# Fitting an antibody to Immunity protein 30

The antibody in this design run covers a mostly helical surface of Immunity protein 30 from Dysgonomonas macrotermitis. Aromatic and aliphatic side chains mingle there with asparagines and acidic residues. The heavy chain lies across the helices, while the light chain meets a neighboring loop.

The target sequence: MTIEELINEYKQMTYVCSLIDYADMETVEQNNQAVNRMYEIIELIRNRKEKDEILEFSKLLDIEENRTDIWVAVQILEMLEVDNDTEEKALRIIKKDAETSTGMKYWLEDYSRKKDL

The starting antibody Fv: VH: DVQLQESGPSLVKPSQTLSLTCSVTGDSLNEVFWSWIRKFPGNRLEYMGYVYFPIFRYYNPSLKSRISITRDTSKNQYYLDLNSVTTEDTATYYCANFVLNYWGQGTLVTVSA VL: DIVLTQSPATLSVTPGNSVSLSCRASQSIKNRLHWYQQKSHESPRLLIKAASTLASGIPSRFSGSGSGTDFTLSINSVETEDFGMYFCQQLSDEHMTFGGGTKLEIK

Backbone model:
Amino acid sequence: MTIEELINEYKQMTYVCSLIDYADMETVEQNNQAVNRMYEIIELIRNRKEKDEILEFSKLLDIEENRTDIWVAVQILEMLEVDNDTEEKALRIIKKDAETSTGMKYWLEDYSRKKDL
Amino acid sequence: DVQLQESGPSLVKPSQTLSLTCSVTGDSLNEVFWSWIRKFPGNRLEYMGYVYFPIFRYYNPSLKSRISITRDTSKNQYYLDLNSVTTEDTATYYCANFVLNYWGQGTLVTVSA
Amino acid sequence: DIVLTQSPATLSVTPGNSVSLSCRASQSIKNRLHWYQQKSHESPRLLIKAASTLASGIPSRFSGSGSGTDFTLSINSVETEDFGMYFCQQLSDEHMTFGGGTKLEIK
């Protein structure tokens, strides 16, 4: 699959995740499948080790629709090697979300601890 | 069918870390969320948090930074660590999937000097 | 924080009679509420999903109703195996708060 095809599928998966209703078990199952696919996509990008593909994928940091920017920010920092500018942009997105998300606050604290070690 | 089983110590001393393991067997059908819940003496339930494969997690604010939920995909296990325990942490601890339709049998952990 | 208030705290009933258990949310949660049963020495069991949908394997004498802030679990013709604790849980946000529970006991 081309990097463009992977990016388009990733955006489709964040849309599926946006439909989750915690009280509707079918939407939770669909979310689970979408999340698993998003991790597969990131793994494919990581294993191909193409710097231009990582930069192209990282442009999804500009897409707020379906919280795509937040998903991408977390996954690129956890699973990809990115340049300092991309890392700073991803951290800004996460820090903003952490103002209202307790889970994101804990993620950010843990990330900062691992980075200092 | 998904089966969950808690394991770990039944007695922990104050100020120590409580560490529990949940072993998952059967057909988990792509479950990506795994939860811990506890039941206090007096029958009050508390949702402690979840790990959401492997990057996201949610922790109940009442537990602050004392709690960690982690996963080992190679063993199909996930873990609860609760540090700096007090007698107020005495409870039956359950692991469960996210929508709470699969529960472990529970394990009683007593925190006592 | 979404607070769930269950009432009554204890409900005594003679088998064969019908009962209703109340759960009230501090703010609207639409239909995002589950009901659980927990008998002595057992793990909780899902009874009702999304306020009104009967979970798999649950007897039809159980039913749920309500939306917004006021929810009811009904048990038509209580049987002896129905005694135990009943909890509501909100799933409107990731905090997933439980109510304080209602104990259903034999009169």
């Amino acid at each position: 699959m081309t990097i463009e095809e992977l990016i388009n599928e990733y955006k489709q998966m964040t849309y599926v995740c946006s439909l989750i209703d915690y009280a509707d078990m079918e939407t939770v199952e669909q979310n689970n499948q979408a999340v698993n696919r998003m991790y597969e996509i990131i793994e494919l990008i990581r294993n191909r080790k193409e710097k231009d593909e990582i930069l192209e994928f990282s442009k999804l940091l500009d897409i707020e629709e379906n919280r795509t920017d937040i998903w991408v920010a977390v996954q690129i920092l956890e699973m990809l090697e990115v340049d300092n500018d991309t890392e700073e942009k991803a951290l800004r997105i996460i820090k903003k979300d952490a103002e209202t998300s307790t889970g994101m606050k804990y993620w950010l604290e843990d990330y900062s601890r691992k980075k200092d070690l | 069918d998904v089966q969950l089983q808690e394991s770990g110590p039944s007695l922990v001393k104050p100020s120590q870390t409580l560490s529990l393991t949940c072993s998952v067997t059967g057909d988990s059908l792509n479950e990506v969320f795994w939860s811990w819940i506890r039941k206090f003496p007096g029958n009050r339930l508390e949702y402690m948090g979840y790990v959401y494969f492997p990057i996201f997690r949610y922790y109940n604010p009442s537990l602050k930074s004392r709690i960690s939920i982690t996963r080992d995909t190679s063993k199909n296990q996930y873990y609860l660590d609760l540090n700096s325990v007090t007698t107020e942490d005495t409870a039956t601890y359950y692991c469960a999937n996210f929508v709470l339709n699969y529960w472990g049998q529970g394990t009683l952990v007593t925190v006592s000097a | 924080d979404i607070v769930l208030t269950q009432s009554p705290a204890t409900l005594s009933v003679t088998p064969g009679n019908s009962v209703s258990l109340s759960c009230r949310a501090s703010q609207s949660i639409k239909n995002r509420l589950h009901w659980y049963q927990q008998k002595s020495h057992e793990s909780p069991r899902l009874l009702i999903k999304a306020a009104s949908t009967l979970a798999s394997g649950i007897p039809s004498r159980f039913s749920g109703s309500g939306s917004g802030t006021d929810f009811t679990l009904s048990i038509n013709s209580v049987e002896t195996e129905d005694f135990g604790m009943y909890f509501c849980q909100q799933l409107s946000d990731e905090h997933m708060t439980f109510g304080g529970g209602t104990k259903l006991e034999i009169k």

All structures and binding effects here are computed predictions, not measurements. H: and L: mark the antibody's heavy and light chains, each numbered sequentially, and unprefixed residues belong to the target. Each variant is built on and compared with the reference, the best design so far.

## CDR-H2 and its neighbors

H:F56 packs against W71 and V74, and H:R57 forms a salt bridge with D110. Is the H:F56V, H:R57Y variant predicted to bind more strongly or more weakly than the starting design? More weakly, and the model cannot place it with confidence. Valine may be too short to cover W71, or tyrosine may fit poorly beside it.

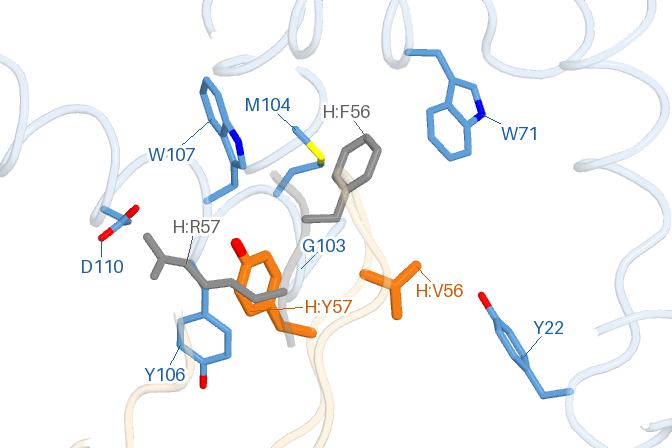
H:F56V and H:R57Y near W71 and D110, with old side chains gray, new ones orange and target residues blue. Each close-up shows one of several predicted models, with close polar atoms joined by dashes; a bond that most other predictions lack is treated as absent in the text.

H:E31 only grazes N32. What would you expect from H:E31L together with H:R57Y, which again replaces the partner of D110? Predicted binding weakens, with no reliable pose. The shared tyrosine is a suspect, although neither variant tests it alone.

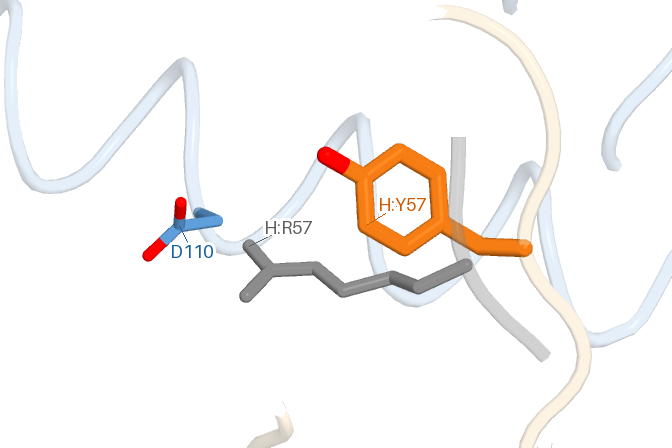
H:R57Y near D110, with the variant laid onto the earlier design's pose.

H:F33 brushes N31 and N32, H:F98 rests on Y22 and V28, and L:E94 skims Y22. Assume H:F33Y, H:F98H and L:E94I go in together: is binding predicted to drop? Yes, and the pose becomes uncertain. H:F98 has the most contact to lose, and a smaller, more polar histidine may suit its hydrophobic partners less well.

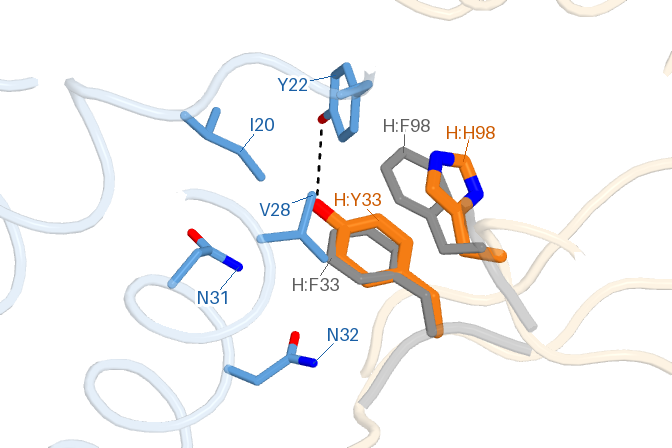
H:F33Y and H:F98H among I20, Y22, V28, N31 and N32.

H:F53 has only glancing contact with N36 and Y39, while H:F56 sits on W71 and V74. Should H:F53A with H:F56Y go into affinity maturation? It is optional, since predicted binding stays about level. The alanine barely reaches the target, and the tyrosine now hydrogen-bonds to Y22 and packs on G103 and M104. New contacts may simply offset old ones.

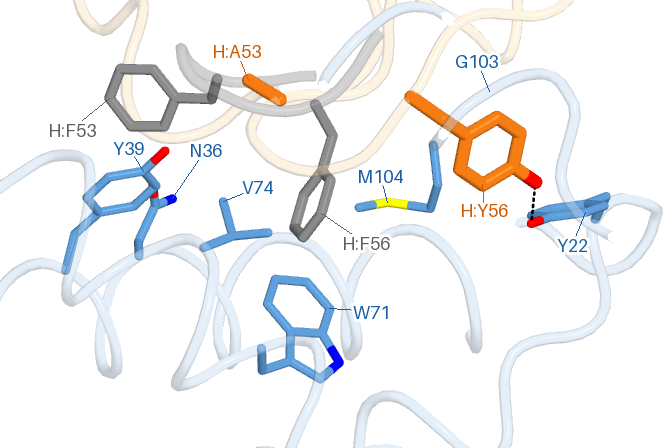
H:F53A and H:F56Y with Y22, Y39, W71, G103 and M104.

L:R32 pairs with D21 and packs on A23. Does L:R32K, combined with H:F53N at the loosely engaged heavy-chain position, bind less well in the model? No, about as well. Lysine keeps the positive charge and both contacts, while asparagine only brushes V35, Y39 and W71, so little seems to change.

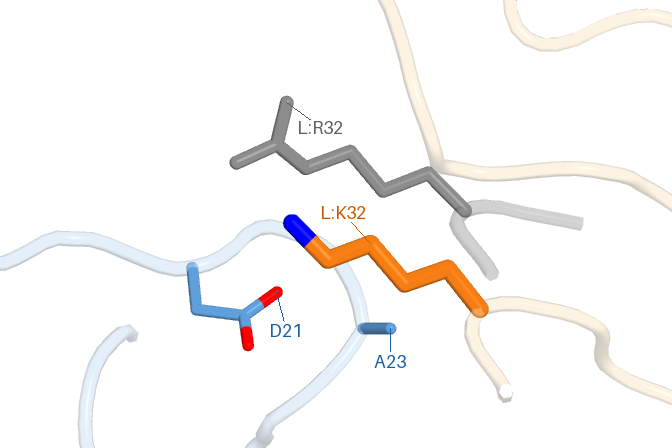
L:R32K beside D21 and A23.

L:L91 packs on Y22 and A23, L:E94 grazes Y22, and H:F56 covers W71 and V74. With L:L91D, L:E94W and H:F56Y, is predicted binding tightened or loosened? Greatly loosened, with no dependable pose. H:F56Y was tolerated earlier, which points toward the light chain. Burying aspartate against a hydrophobic patch could be costly, as could the bulk of tryptophan.

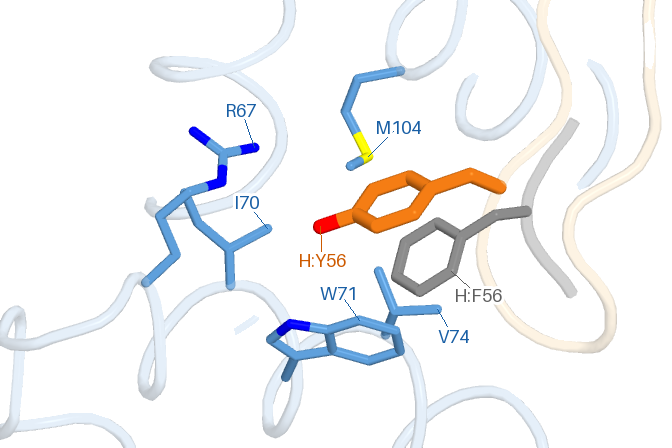
H:F56Y near R67, W71 and V74, with the variant laid onto the earlier design's pose.

H:I55 contacts V74, E78 and W107, H:F53 skims N36 and Y39, and L:R32 holds D21 and A23. Is a variant with H:F53L, H:I55L and L:R32F stronger or weaker in the prediction? Neither, it is about on par. H:L53 packs on Y39, H:L55 on W71 and V74, and L:F32 on A23 and D24. The D21 salt bridge appears dispensable, or else the new packing makes up for it.

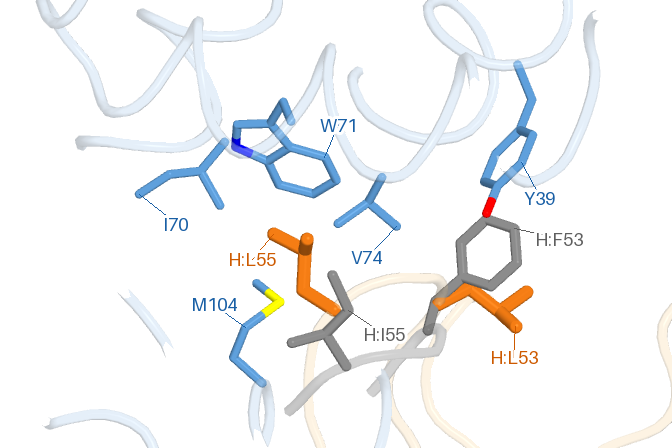
H:F53L and H:I55L near Y39, W71 and V74, with the old binder laid onto the new pose.

H:Y59 leans on Y106, and H:F53 remains at the fringe of N36 and Y39. What might H:Y59F with H:F53D do to binding? Next to nothing, the model predicts. Phenylalanine keeps the Y106 contact without a hydroxyl, and aspartate hardly meets V35 and Y39. Position H:53 seems permissive in this setting because it does so little.

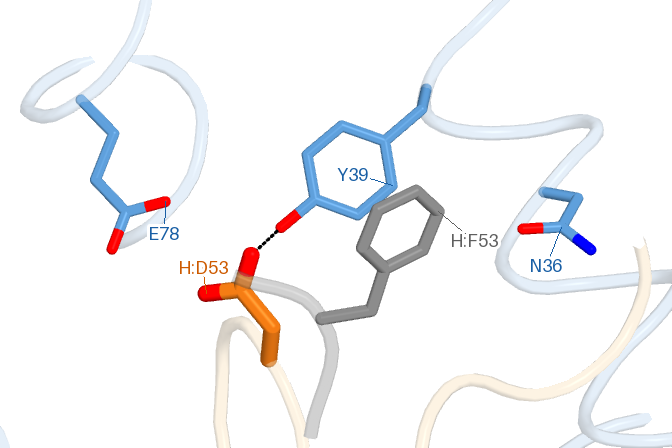
H:F53D near N36, Y39 and E78.

H:P54 barely reaches Y39, while H:R57 makes its salt bridge with D110. Suppose H:P54S and H:R57T are introduced: does predicted binding fall? No, it rises by a large margin, and this variant becomes the reference.

H:S54 hydrogen-bonds to E78, which proline's side chain cannot do, and H:T57 just brushes G103. H:F53 now packs on W71 and V74, although H:Y59 leaves Y106 and H:V99 leaves V28. Replacing the rigid proline may let the loop settle against the helices, but the two substitutions cannot be credited separately. The D110 salt bridge is evidently not required in the model.

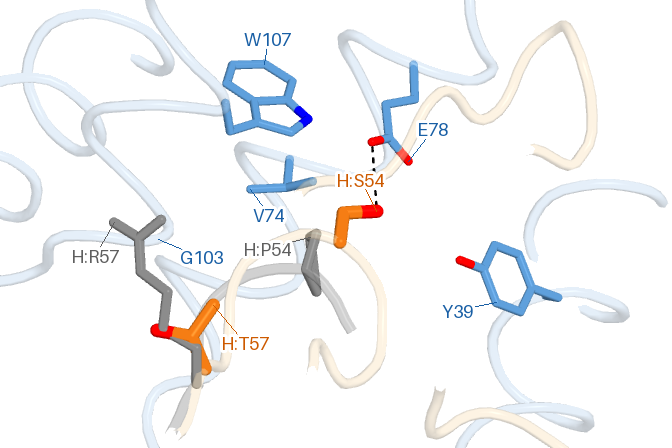
H:P54S and H:R57T near E78, G103 and W107, with the old binder laid onto the new pose.

## The heavy chain's aromatic contacts

In the new reference, H:Y52 hydrogen-bonds to N31 and packs on N31 and W71, while H:F98 covers Y22 and V28. Do H:Y52N and H:F98H belong in the maturation round? No, they are predicted to undermine binding badly. Asparagine barely reaches W71, histidine keeps only Y22, and the bond from H:S54 to E78 disappears. Shrinking both rings probably leaves too little surface to hold the pose.

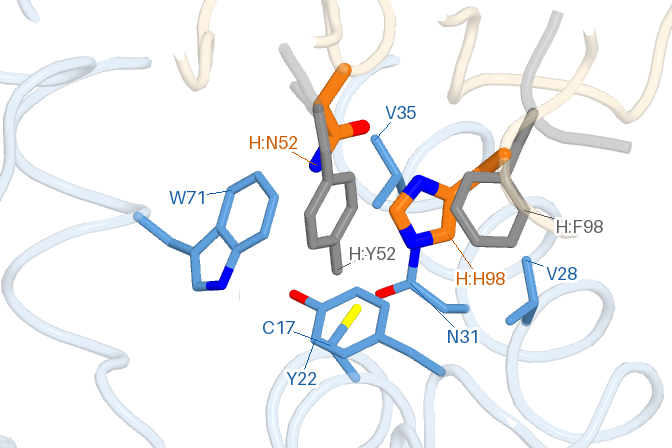
H:Y52N and H:F98H with Y22, V28, N31 and W71.

H:F56 now lies against R67 and W71. Is H:F56Y predicted to bind less well when paired with H:F98H, again at the Y22 and V28 patch? Yes, far less well, and no convincing pose emerges. The histidine is the likelier cause, though the tyrosine was tolerated only in the earlier reference.

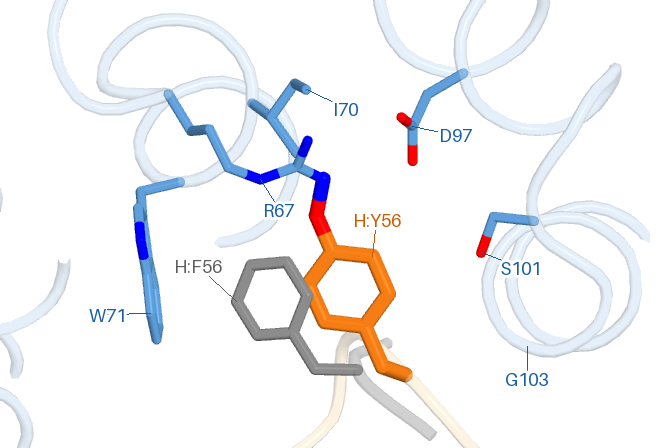
H:F56Y near R67, I70 and W71.

The backbone of H:L29 hydrogen-bonds to N36. With H:L29K added to the same H:F56Y and H:F98H pair, is the modelled grip tighter or looser than the reference's? Much looser. H:Y56 gains a hydrogen bond to R67, but H:K29 only grazes N36 and H:H98 has no stable contact. Every variant carrying H:F98H fares worse, suggesting that phenylalanine matters here, though it is never replaced alone.

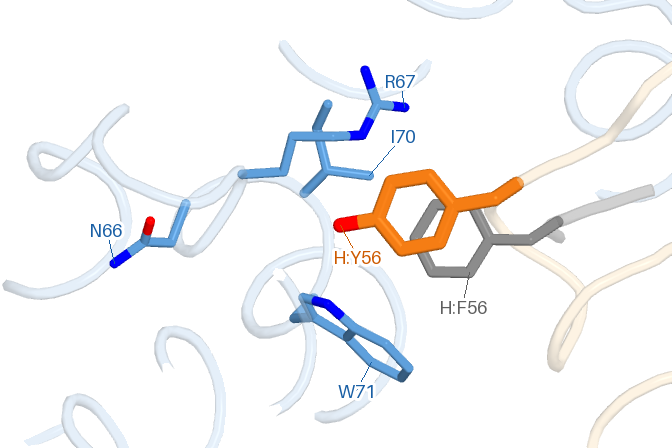
H:F56Y beside N66, R67, I70 and W71.

H:F53 now nestles among Y39, W71, V74 and Q75, H:S54 bonds to E78, and L:E94 packs on Y22. Would H:F53L, H:S54L and L:E94D give a stronger or weaker predicted binder? A far weaker one, without a trustworthy pose. Leucine cannot hydrogen-bond to E78 through its side chain. H:F53L, tolerated before, may also cost more now that the ring is engaged.

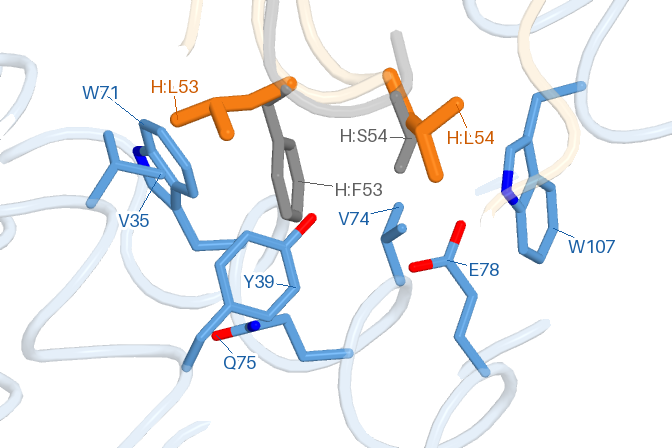
H:F53L and H:S54L near Y39, W71 and E78, with the variant laid onto the earlier design's pose.

## CDR-H1 and the surrounding loops

H:V32 packs on N32 and V35, and H:F33 on I20 and Y22. What would you expect of H:V32S with H:F33Y? Predicted binding weakens sharply. Serine barely meets N32, tyrosine keeps only I20, and H:F53 loses W71, V74 and Q75. Making these two side chains more polar seems to unseat the neighboring loop as well.

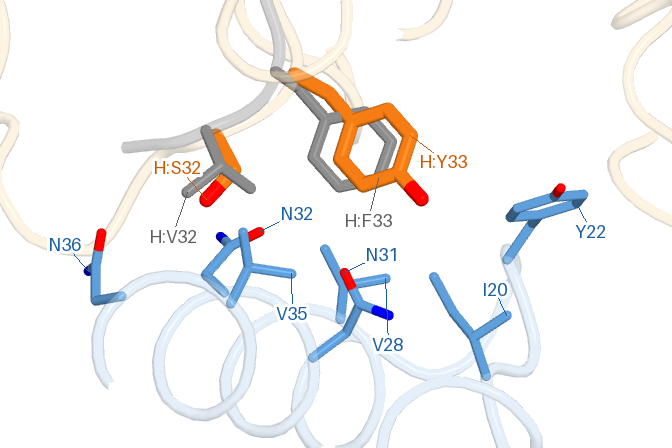
H:V32S and H:F33Y with I20, Y22, N32 and V35.

H:N30 makes a backbone hydrogen bond to N32, H:V99 packs on M25, and L:D93 skims Y22 and A23. If H:N30G, H:V99F and L:D93N are introduced, is binding predicted to drop? No, it improves, and all three carry into the new reference.

H:F99 spans both M25 and V28, plausibly filling space that valine leaves open. H:G30 bonds to N36 through its backbone while H:L29 gives up that bond, and L:N93 still only brushes Y22. The extra hydrophobic packing is an appealing explanation, but it is not isolated.

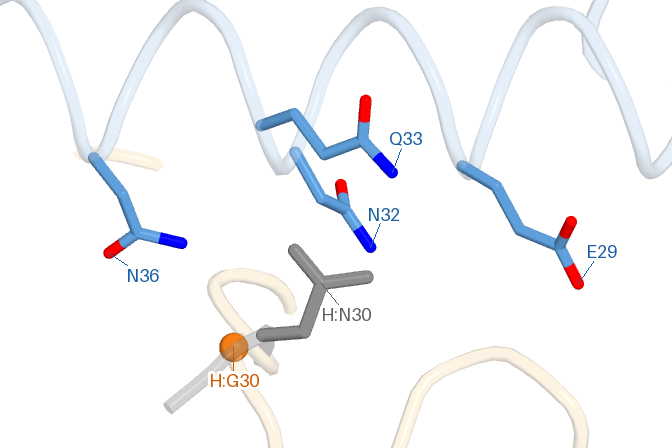
H:N30G near E29, N32, Q33 and N36.

H:V32 sits on N32 and V35, H:I55 on V74, M104 and W107, and L:R32 packs on A23 and bonds to its backbone. Should H:V32W, H:I55W and L:R32V go forward? No, predicted binding suffers heavily, and the model finds no secure placement. Two tryptophans may overcrowd sites that suit compact side chains, and valine cannot make arginine's hydrogen bond.

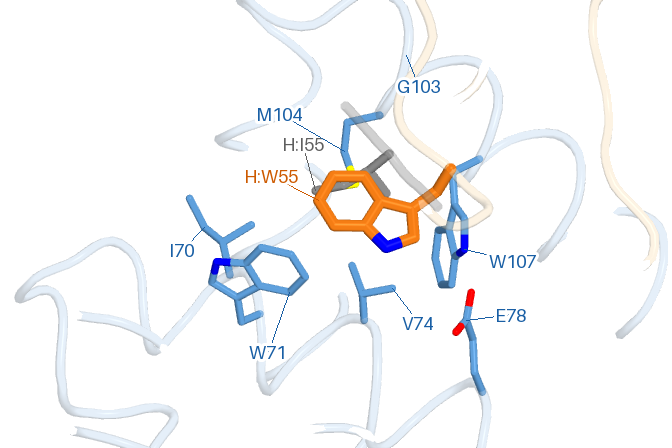
H:I55W among W71, V74, M104 and W107.

## What this surface asks of a binder

The best design carries H:N30G, H:P54S, H:R57T, H:V99F and L:D93N. It is predicted to bind far better than the start, with a confidently modelled interface.

Its sequence: VH: DVQLQESGPSLVKPSQTLSLTCSVTGDSLGEVFWSWIRKFPGNRLEYMGYVYFSIFTYYNPSLKSRISITRDTSKNQYYLDLNSVTTEDTATYYCANFFLNYWGQGTLVTVSA VL: DIVLTQSPATLSVTPGNSVSLSCRASQSIKNRLHWYQQKSHESPRLLIKAASTLASGIPSRFSGSGSGTDFTLSINSVETEDFGMYFCQQLSNEHMTFGGGTKLEIK

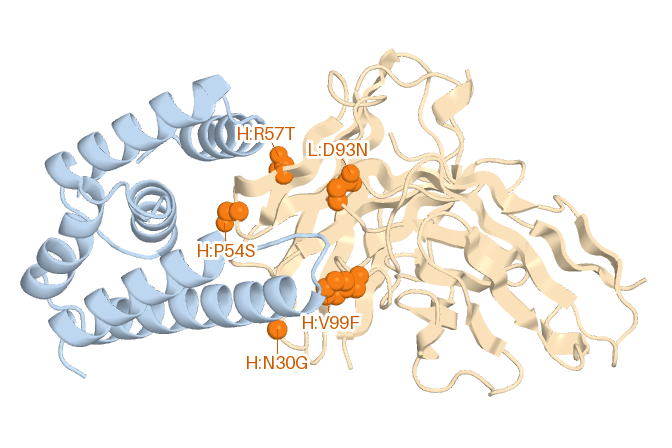
The final complex, with the target pale blue, the binder pale orange and side chains that differ from the start as orange spheres.

The predictions favor two hydrophobic anchors. In CDR-H2, aromatic H:Y52, H:F53 and H:F56 gather around W71, while aliphatic H:I55 meets V74, M104 and W107. In CDR-H3, H:F98 and H:F99 cover Y22, M25 and V28. Between them, compact H:V32 and aromatic H:F33 pack on N32, V35, I20 and Y22.

The favored polar contacts are hydrogen bonds: H:Y52 to N31, H:S54 to E78, the H:G30 backbone to N36, and L:R32 to the A23 backbone. Small polar residues at H:54 and H:57 do well together, and the starting salt bridges look expendable.

The predictions argue against histidine at H:98, tyrosine at H:33 or H:57, shrinking H:Y52, leucine at H:54, aspartate at L:91, serine at H:32, and tryptophan at H:32 or H:55. Each appears only alongside other substitutions, so these warnings are inferences. Tolerance can also shift, as H:53 accepts many side chains while it sits at the fringe but is probably best left as phenylalanine once it packs against W71.